Biochemist: Our target is AF_1993, an uncharacterized protein from Archaeoglobus fulgidus: NYYYEANYDKELVAYDEGVFNDRVHFTSELLGPGTYRIIAGGTGIVEDIEIIDRSGNVVAKHEDTTNLLYGSSNSFVVRVNYAPPNPGEEYEATIEIYRYVEK

The starting design is a 93-residue minibinder: SKVRIVIKITADSPEEAWRLREEILRFALELARKLGINIYYRIKKEDGRFEIEIFVEAEDPEVAEEFAKRLEQLAREIADQMGVKVEITIEVE

A model of the two together, with the target as the first chain:
């Protein structure tokens, strides 16, 4: 992490937050080629982070982290799926996406 | 055609692992551009090791396999020159 930050600047390209009581998802705008840090958070459950190509196909699904370092030589969309911690319970969902650019 | 390449990097220092990772990624992106294919990649660090997972989606399976072969050759060559150990797994669909 330190070594990446020493050689690259981070540019915030997406941010959202809200309060929900049902399953919801966040879907980003189309992101250009590059390397991104995707951070999903809040008080609910982050079920997965999906990577979607320009044609709408899910090309990757990440269920093992809420802090994903991911990139592509082409454009892609990020979709994060959230669920309440208990049925009907209110929860907070957040998403931050940064793009790494060379200093 | 789908090919998945996993490169696990074990080095004496995080700086060496980061440098090898950057070289591999730079080469992968340039190679993808030259071959006219697209790649997706995930970078993670587990137990002091860097891991790069690269997915290749190409219409021609021979091109995807050429990408994987050349990337593996480069990764092993640079790792050897740096004295860094790599484990490379290639899965072809």
């Amino acid at each position: 992490n330190y070594y990446y930050e020493a050689n690259y600047d981070k540019e915030l390209v997406a941010y959202d937050e809200g309060v929900f009581n049902d399953r919801v998802h966040f879907t980003s705008e189309l992101l250009g080629p590059g390397t991104y840090r995707i951070i999903a958070g809040g008080t609910g459950i982050v079920e997965d982070i999906e990577i979607i190509d320009r044609s709408g196909n899910v090309v990757a699904k990440h269920e093992d982290t809420t802090n994903l370092l991911y990139g592509s030589s082409n454009s892609f969309v990020v979709r994060v799926n959230y669920a309440p911690p208990n049925p009907g319970e209110e929860y907070e969902a957040t998403i931050e996406i940064y793009r790494y650019v060379e200093k | 055609s789908k090919v998945r390449i996993v490169i696990k990097i074990t080095a004496d220092s995080p700086e060496e692992a980061w440098r090898l990772r950057e070289e591999i990624l730079r080469f992968a992106l340039e190679l993808a551009r030259k071959l006219g294919i697209n790649i997706y990649y995930r970078i993670k660090k587990e137990d002091g090791r860097f891991e790069i997972e690269i997915f290749v989606e190409a219409e021609d399976p021979e091109v995807a396999e050429e990408f994987a072969k050349r990337l593996e050759q480069l990764a092993r060559e640079i790792a050897d020159q740096m004295g860094v150990k790599v484990e490379i797994t290639i899965e072809v669909e």

How does it sit on the target?

Structural biologist: All structures and binding outcomes here are computed, not measured. The binder's second strand pairs with the target, with I39, Y41 and I43 making backbone hydrogen bonds to target S73, G71 and L69. Alongside it, binder helix 1 meets the target's Y3, Y4, N7 and Y8. Each round starts from the best design so far, the parent.

Biochemist: What does L29S do in helix 1?

Structural biologist: Predicted binding is greatly reduced. Binder L29 rests against target S73, and with serine the complex has no reliable pose. Losing nonpolar bulk may remove support from both the interface and the binder's fold.

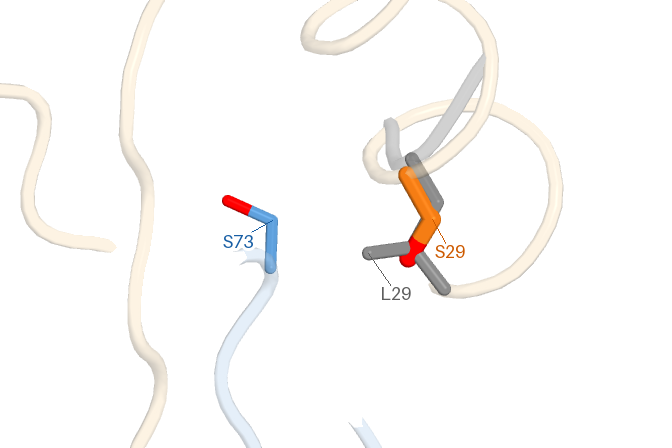
L29S near target S73, with the old side chain gray, the new one orange and the target residue blue. The close-ups each come from a single predicted structure, whose polar contacts are dashed; the text goes by what most predictions agree on, which may be fewer bonds.

Biochemist: And I43V, in strand 2?

Structural biologist: It is expected to reduce affinity sharply. Besides pairing with the backbone of target L69, I43 packs against that residue. Valine is only one carbon smaller, yet the binder can no longer be placed with confidence, suggesting a close fit here.

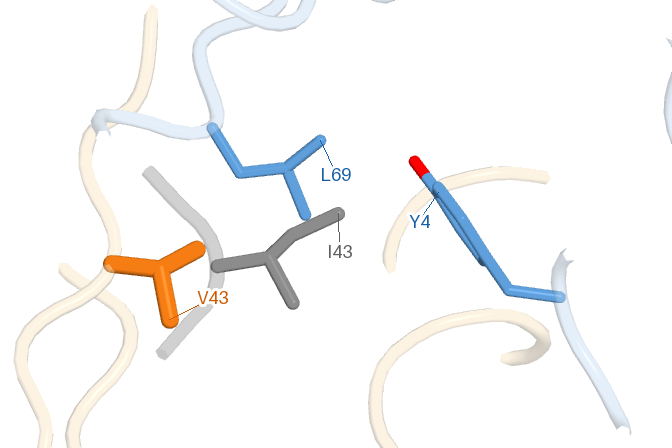
I43V beside target Y4 and L69.

Biochemist: What about Y41L on the same strand?

Structural biologist: Predicted binding is much reduced. Binder Y41 hydrogen-bonds to target T35 and the G34 backbone while lying against T35, G71 and S72. Leucine has neither the ring nor the hydroxyl, which may be why no dependable pose emerges.

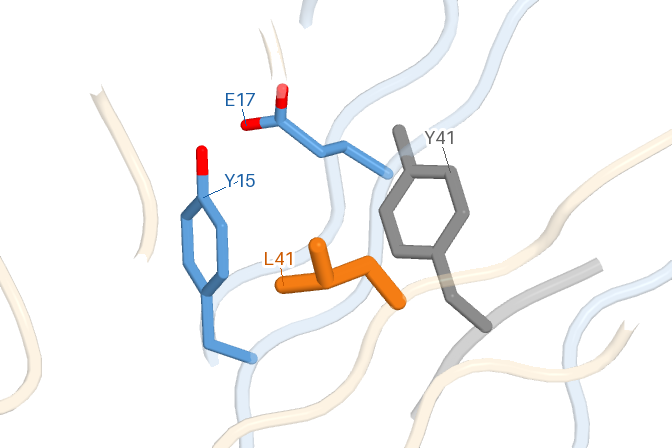
Y41L, with the old binder overlaid on the new pose and target Y15 and E17 drawn.

Biochemist: How does P14S fare, in helix 1?

Structural biologist: It brings a large reduction in predicted binding. P14 touches target Y3, whereas the serine variant's placement is uncertain. Proline may help set the start of the helix, so the cost could go beyond that contact.

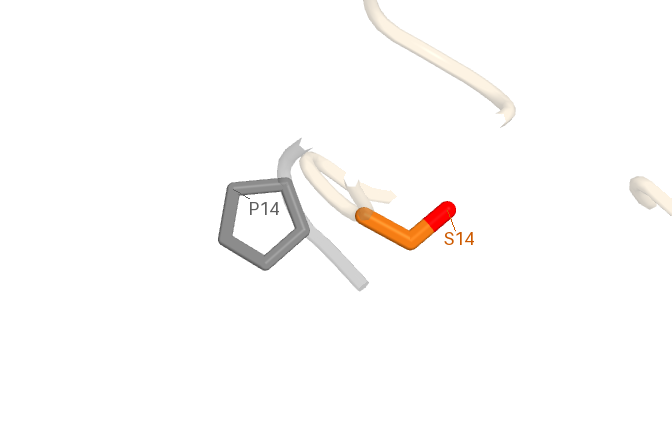
P14S, with the old binder overlaid on the new pose and no target residue near enough to draw.

Biochemist: And next door, E15L?

Structural biologist: Predicted binding is essentially unchanged, so the starting design remains the parent. Leucine lies against target Y3 as glutamate does, suggesting the charge is dispensable. Binder W18 trades target N7 for N1, while P14 loses target Y3 and R21 loses target Y4.

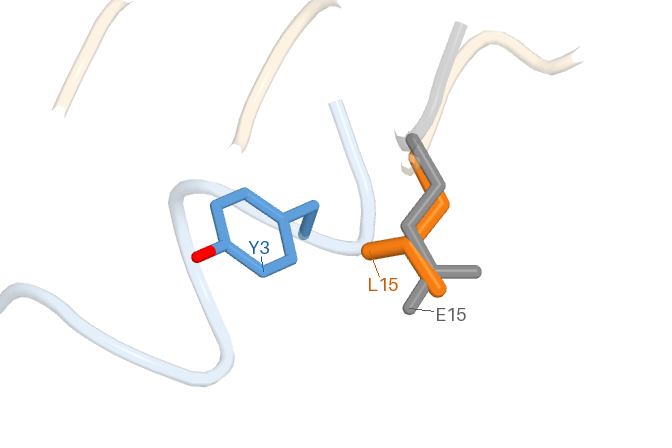
E15L beside target Y3.

Biochemist: What happens with N38T in strand 2?

Structural biologist: Predicted binding is improved, and this becomes the parent. Asparagine simply touches target N74, whereas threonine hydrogen-bonds to it. That bond and threonine's preference for strands plausibly both help, although binder P14 loses contact with target Y3.

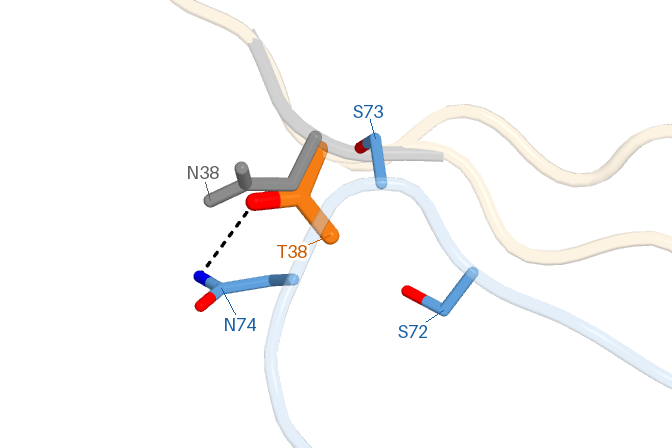
N38T with target S72, S73 and N74.

Biochemist: Further along that strand, what about K45G?

Structural biologist: This replacement is expected to enhance affinity and is carried forward. Neither lysine nor glycine contacts the target consistently, so the contacts don't explain the gain.

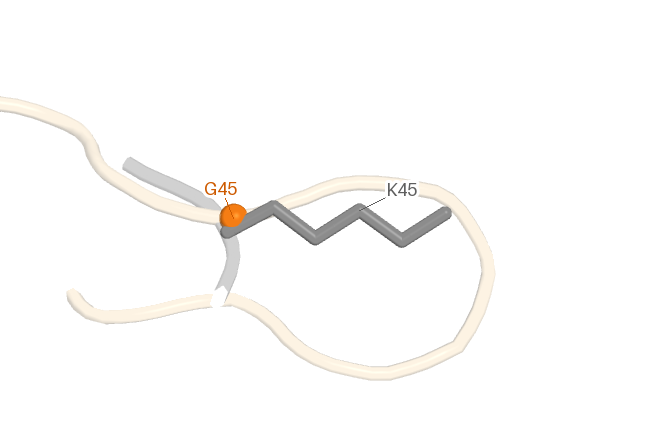
K45G, with no target residue close enough to show.

Biochemist: Suppose W18R in helix 1 comes together with R42L in strand 2?

Structural biologist: The pair reduces predicted binding and is dropped. In the parent, W18 lies against target N7 and Y8; arginine instead meets Y3 and Y4, hydrogen-bonding to the Y3 backbone. Binder R42 forms a salt bridge with target D64 and touches H62, L68 and Y70, of which leucine keeps only Y70. Elsewhere, binder F50 reaches target Y4, and binder E57 no longer sits near the like-charged target D53. The lost salt bridge is a plausible cause, but neither replacement is tested alone.

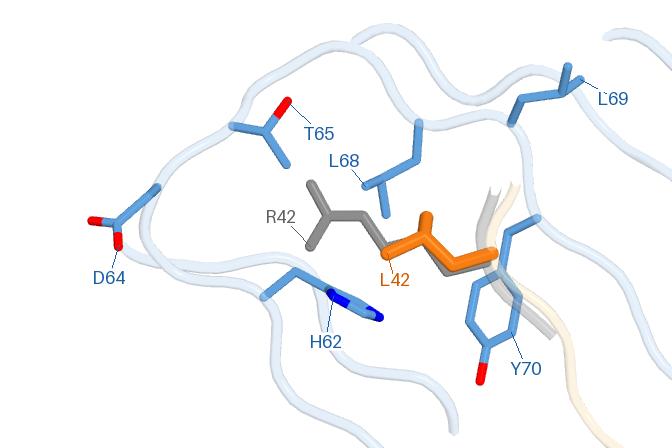
R42L among target H62, D64, T65, L68, L69 and Y70.

Biochemist: What about W18Y with R21L, both in helix 1?

Structural biologist: Predicted binding stays about level, and the parent is retained. Tyrosine spreads across target Y3 and Y4 as well as N7 and Y8. Binder R21 only grazes target Y4, and leucine there has no lasting contact. Binder G45 and F50 also reach target N1, so broader contact need not mean a better prediction.

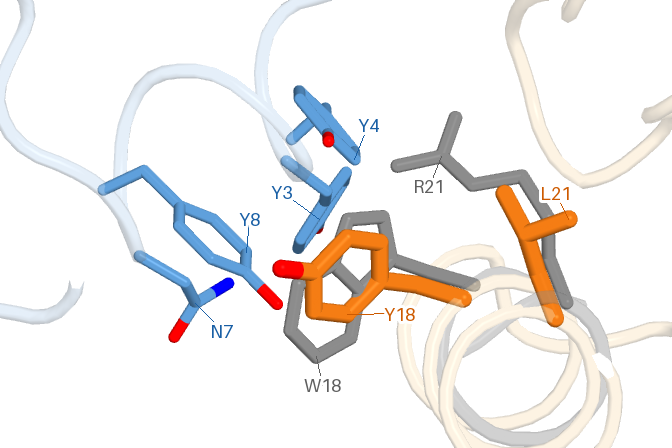
W18Y and R21L with target Y3, Y4, N7 and Y8.

Biochemist: And L29Q in helix 1 with Y41T in strand 2?

Structural biologist: Together they are expected to reduce affinity severely. The binder adopts a different pose, in which Q29 lacks leucine's contact with target S73 and T41 keeps none of tyrosine's interactions. This round cannot divide the blame, though each position is also sensitive to a single replacement.

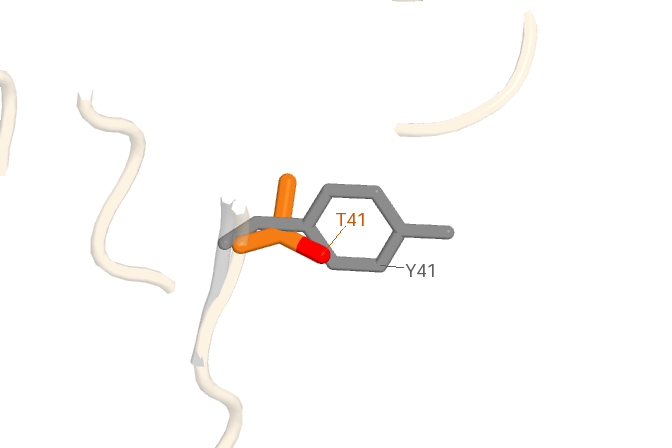
Y41T, with the old binder superimposed on the new pose and no target residue within drawing range.

Biochemist: How does W18F with R21L compare with the parent?

Structural biologist: Predicted binding is improved, and both replacements enter the parent. Phenylalanine covers target Y3 and Y4 in addition to tryptophan's N7 and Y8, while L21 gives up arginine's faint touch on Y4. The tyrosine variant also carries R21L, so phenylalanine appears preferable to tyrosine. They touch the same residues, but perhaps the hydroxyl is costly to bury. The separate effect of R21L is unknown.

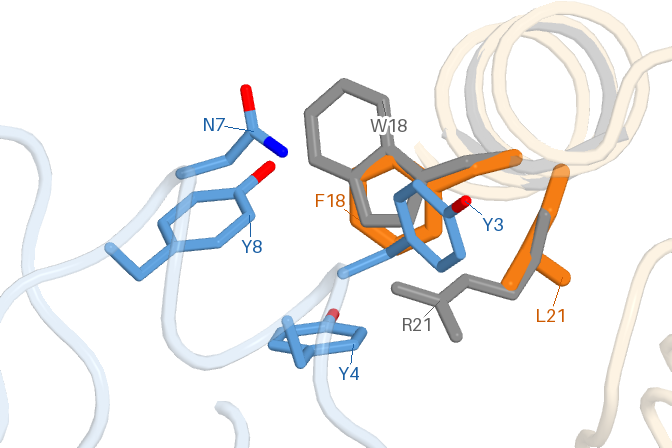
W18F and R21L with target Y3, Y4, N7 and Y8.

Biochemist: Back in strand 2, what do Y41I and R42N do?

Structural biologist: They reduce predicted binding drastically, leaving no trustworthy pose. Isoleucine cannot supply tyrosine's side-chain hydrogen bonds, and asparagine cannot form arginine's salt bridge to target D64. Either loss, or both, could be responsible.

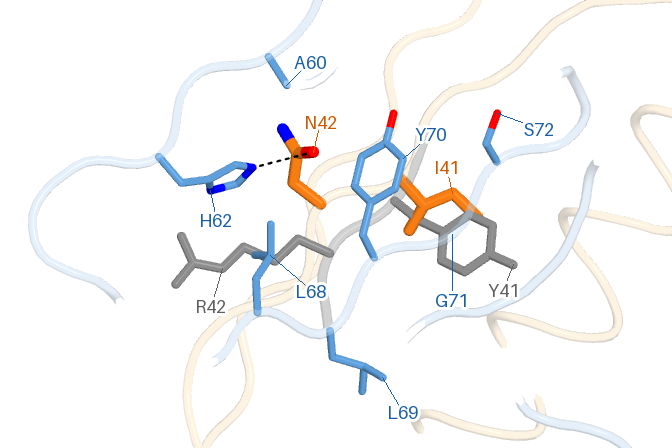
Y41I and R42N with target A60, H62 and L68 through S72.

Biochemist: What does F18L do in helix 1?

Structural biologist: It leaves predicted binding about unchanged, so F18 stays. Leucine keeps target Y4 and N7 but loses Y3 and Y8. Meanwhile binder L21 reaches target Y4, and binder E46 hydrogen-bonds to the backbone of target N1. These may compensate, and a ring at position 18 seems optional.

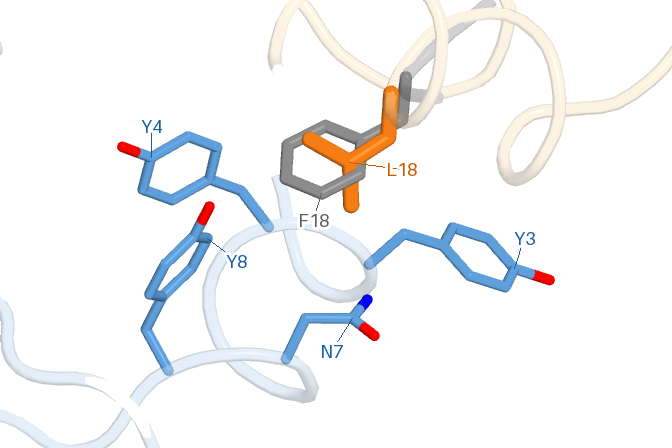
F18L facing target Y3, Y4, N7 and Y8.

Biochemist: And T38L in strand 2?

Structural biologist: That is expected to reduce affinity, so threonine is kept. Leucine still touches target N74 but loses the hydrogen bond. Binder Y40 gains one to N74, yet Y41 loses its bond to target G34 and E22 its packing against target Y8. With asparagine also ranking below threonine, a small, branched, hydroxyl-bearing side chain seems to suit this site.

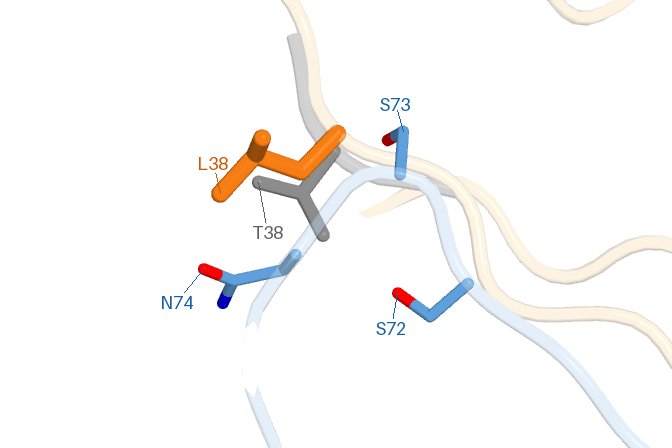
T38L with target S72, S73 and N74.

Biochemist: Which design ranks highest overall?

Structural biologist: The one carrying W18F, R21L, N38T and K45G: SKVRIVIKITADSPEEAFRLLEEILRFALELARKLGITIYYRIKGEDGRFEIEIFVEAEDPEVAEEFAKRLEQLAREIADQMGVKVEITIEVE

Its predicted binding is greatly improved over the start, and its interface is modelled with confidence.

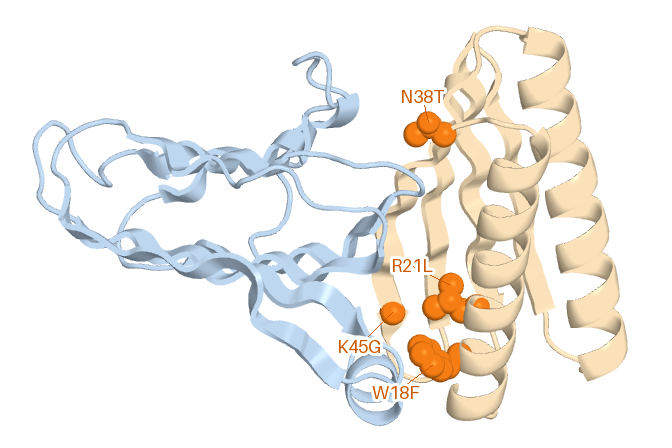
The whole final complex, with the target pale blue, the binder pale orange and side chains that differ from the start as orange spheres.

Biochemist: So what does this target want from a binder?

Structural biologist: The predictions favor a strand paired along target L69 to S73. On it, they favor threonine at 38 to hydrogen-bond with target N74, tyrosine at 41 for target G34 and T35, and isoleucine at 43 against target L69. Arginine at 42 probably helps through target D64, though it is only replaced in pairs. Binder Y40 covers target I51, V59 and Y70, but is never varied.

On helix 1, they favor proline at 14, leucine at 29, and a nonpolar phenylalanine or leucine at 18 against the target's tyrosine-rich patch. Position 15 tolerates leucine, and glycine at 45 is preferred for reasons that remain unclear. They argue against smaller side chains at 29, 41 and 43, serine at 14, and leucine at 38.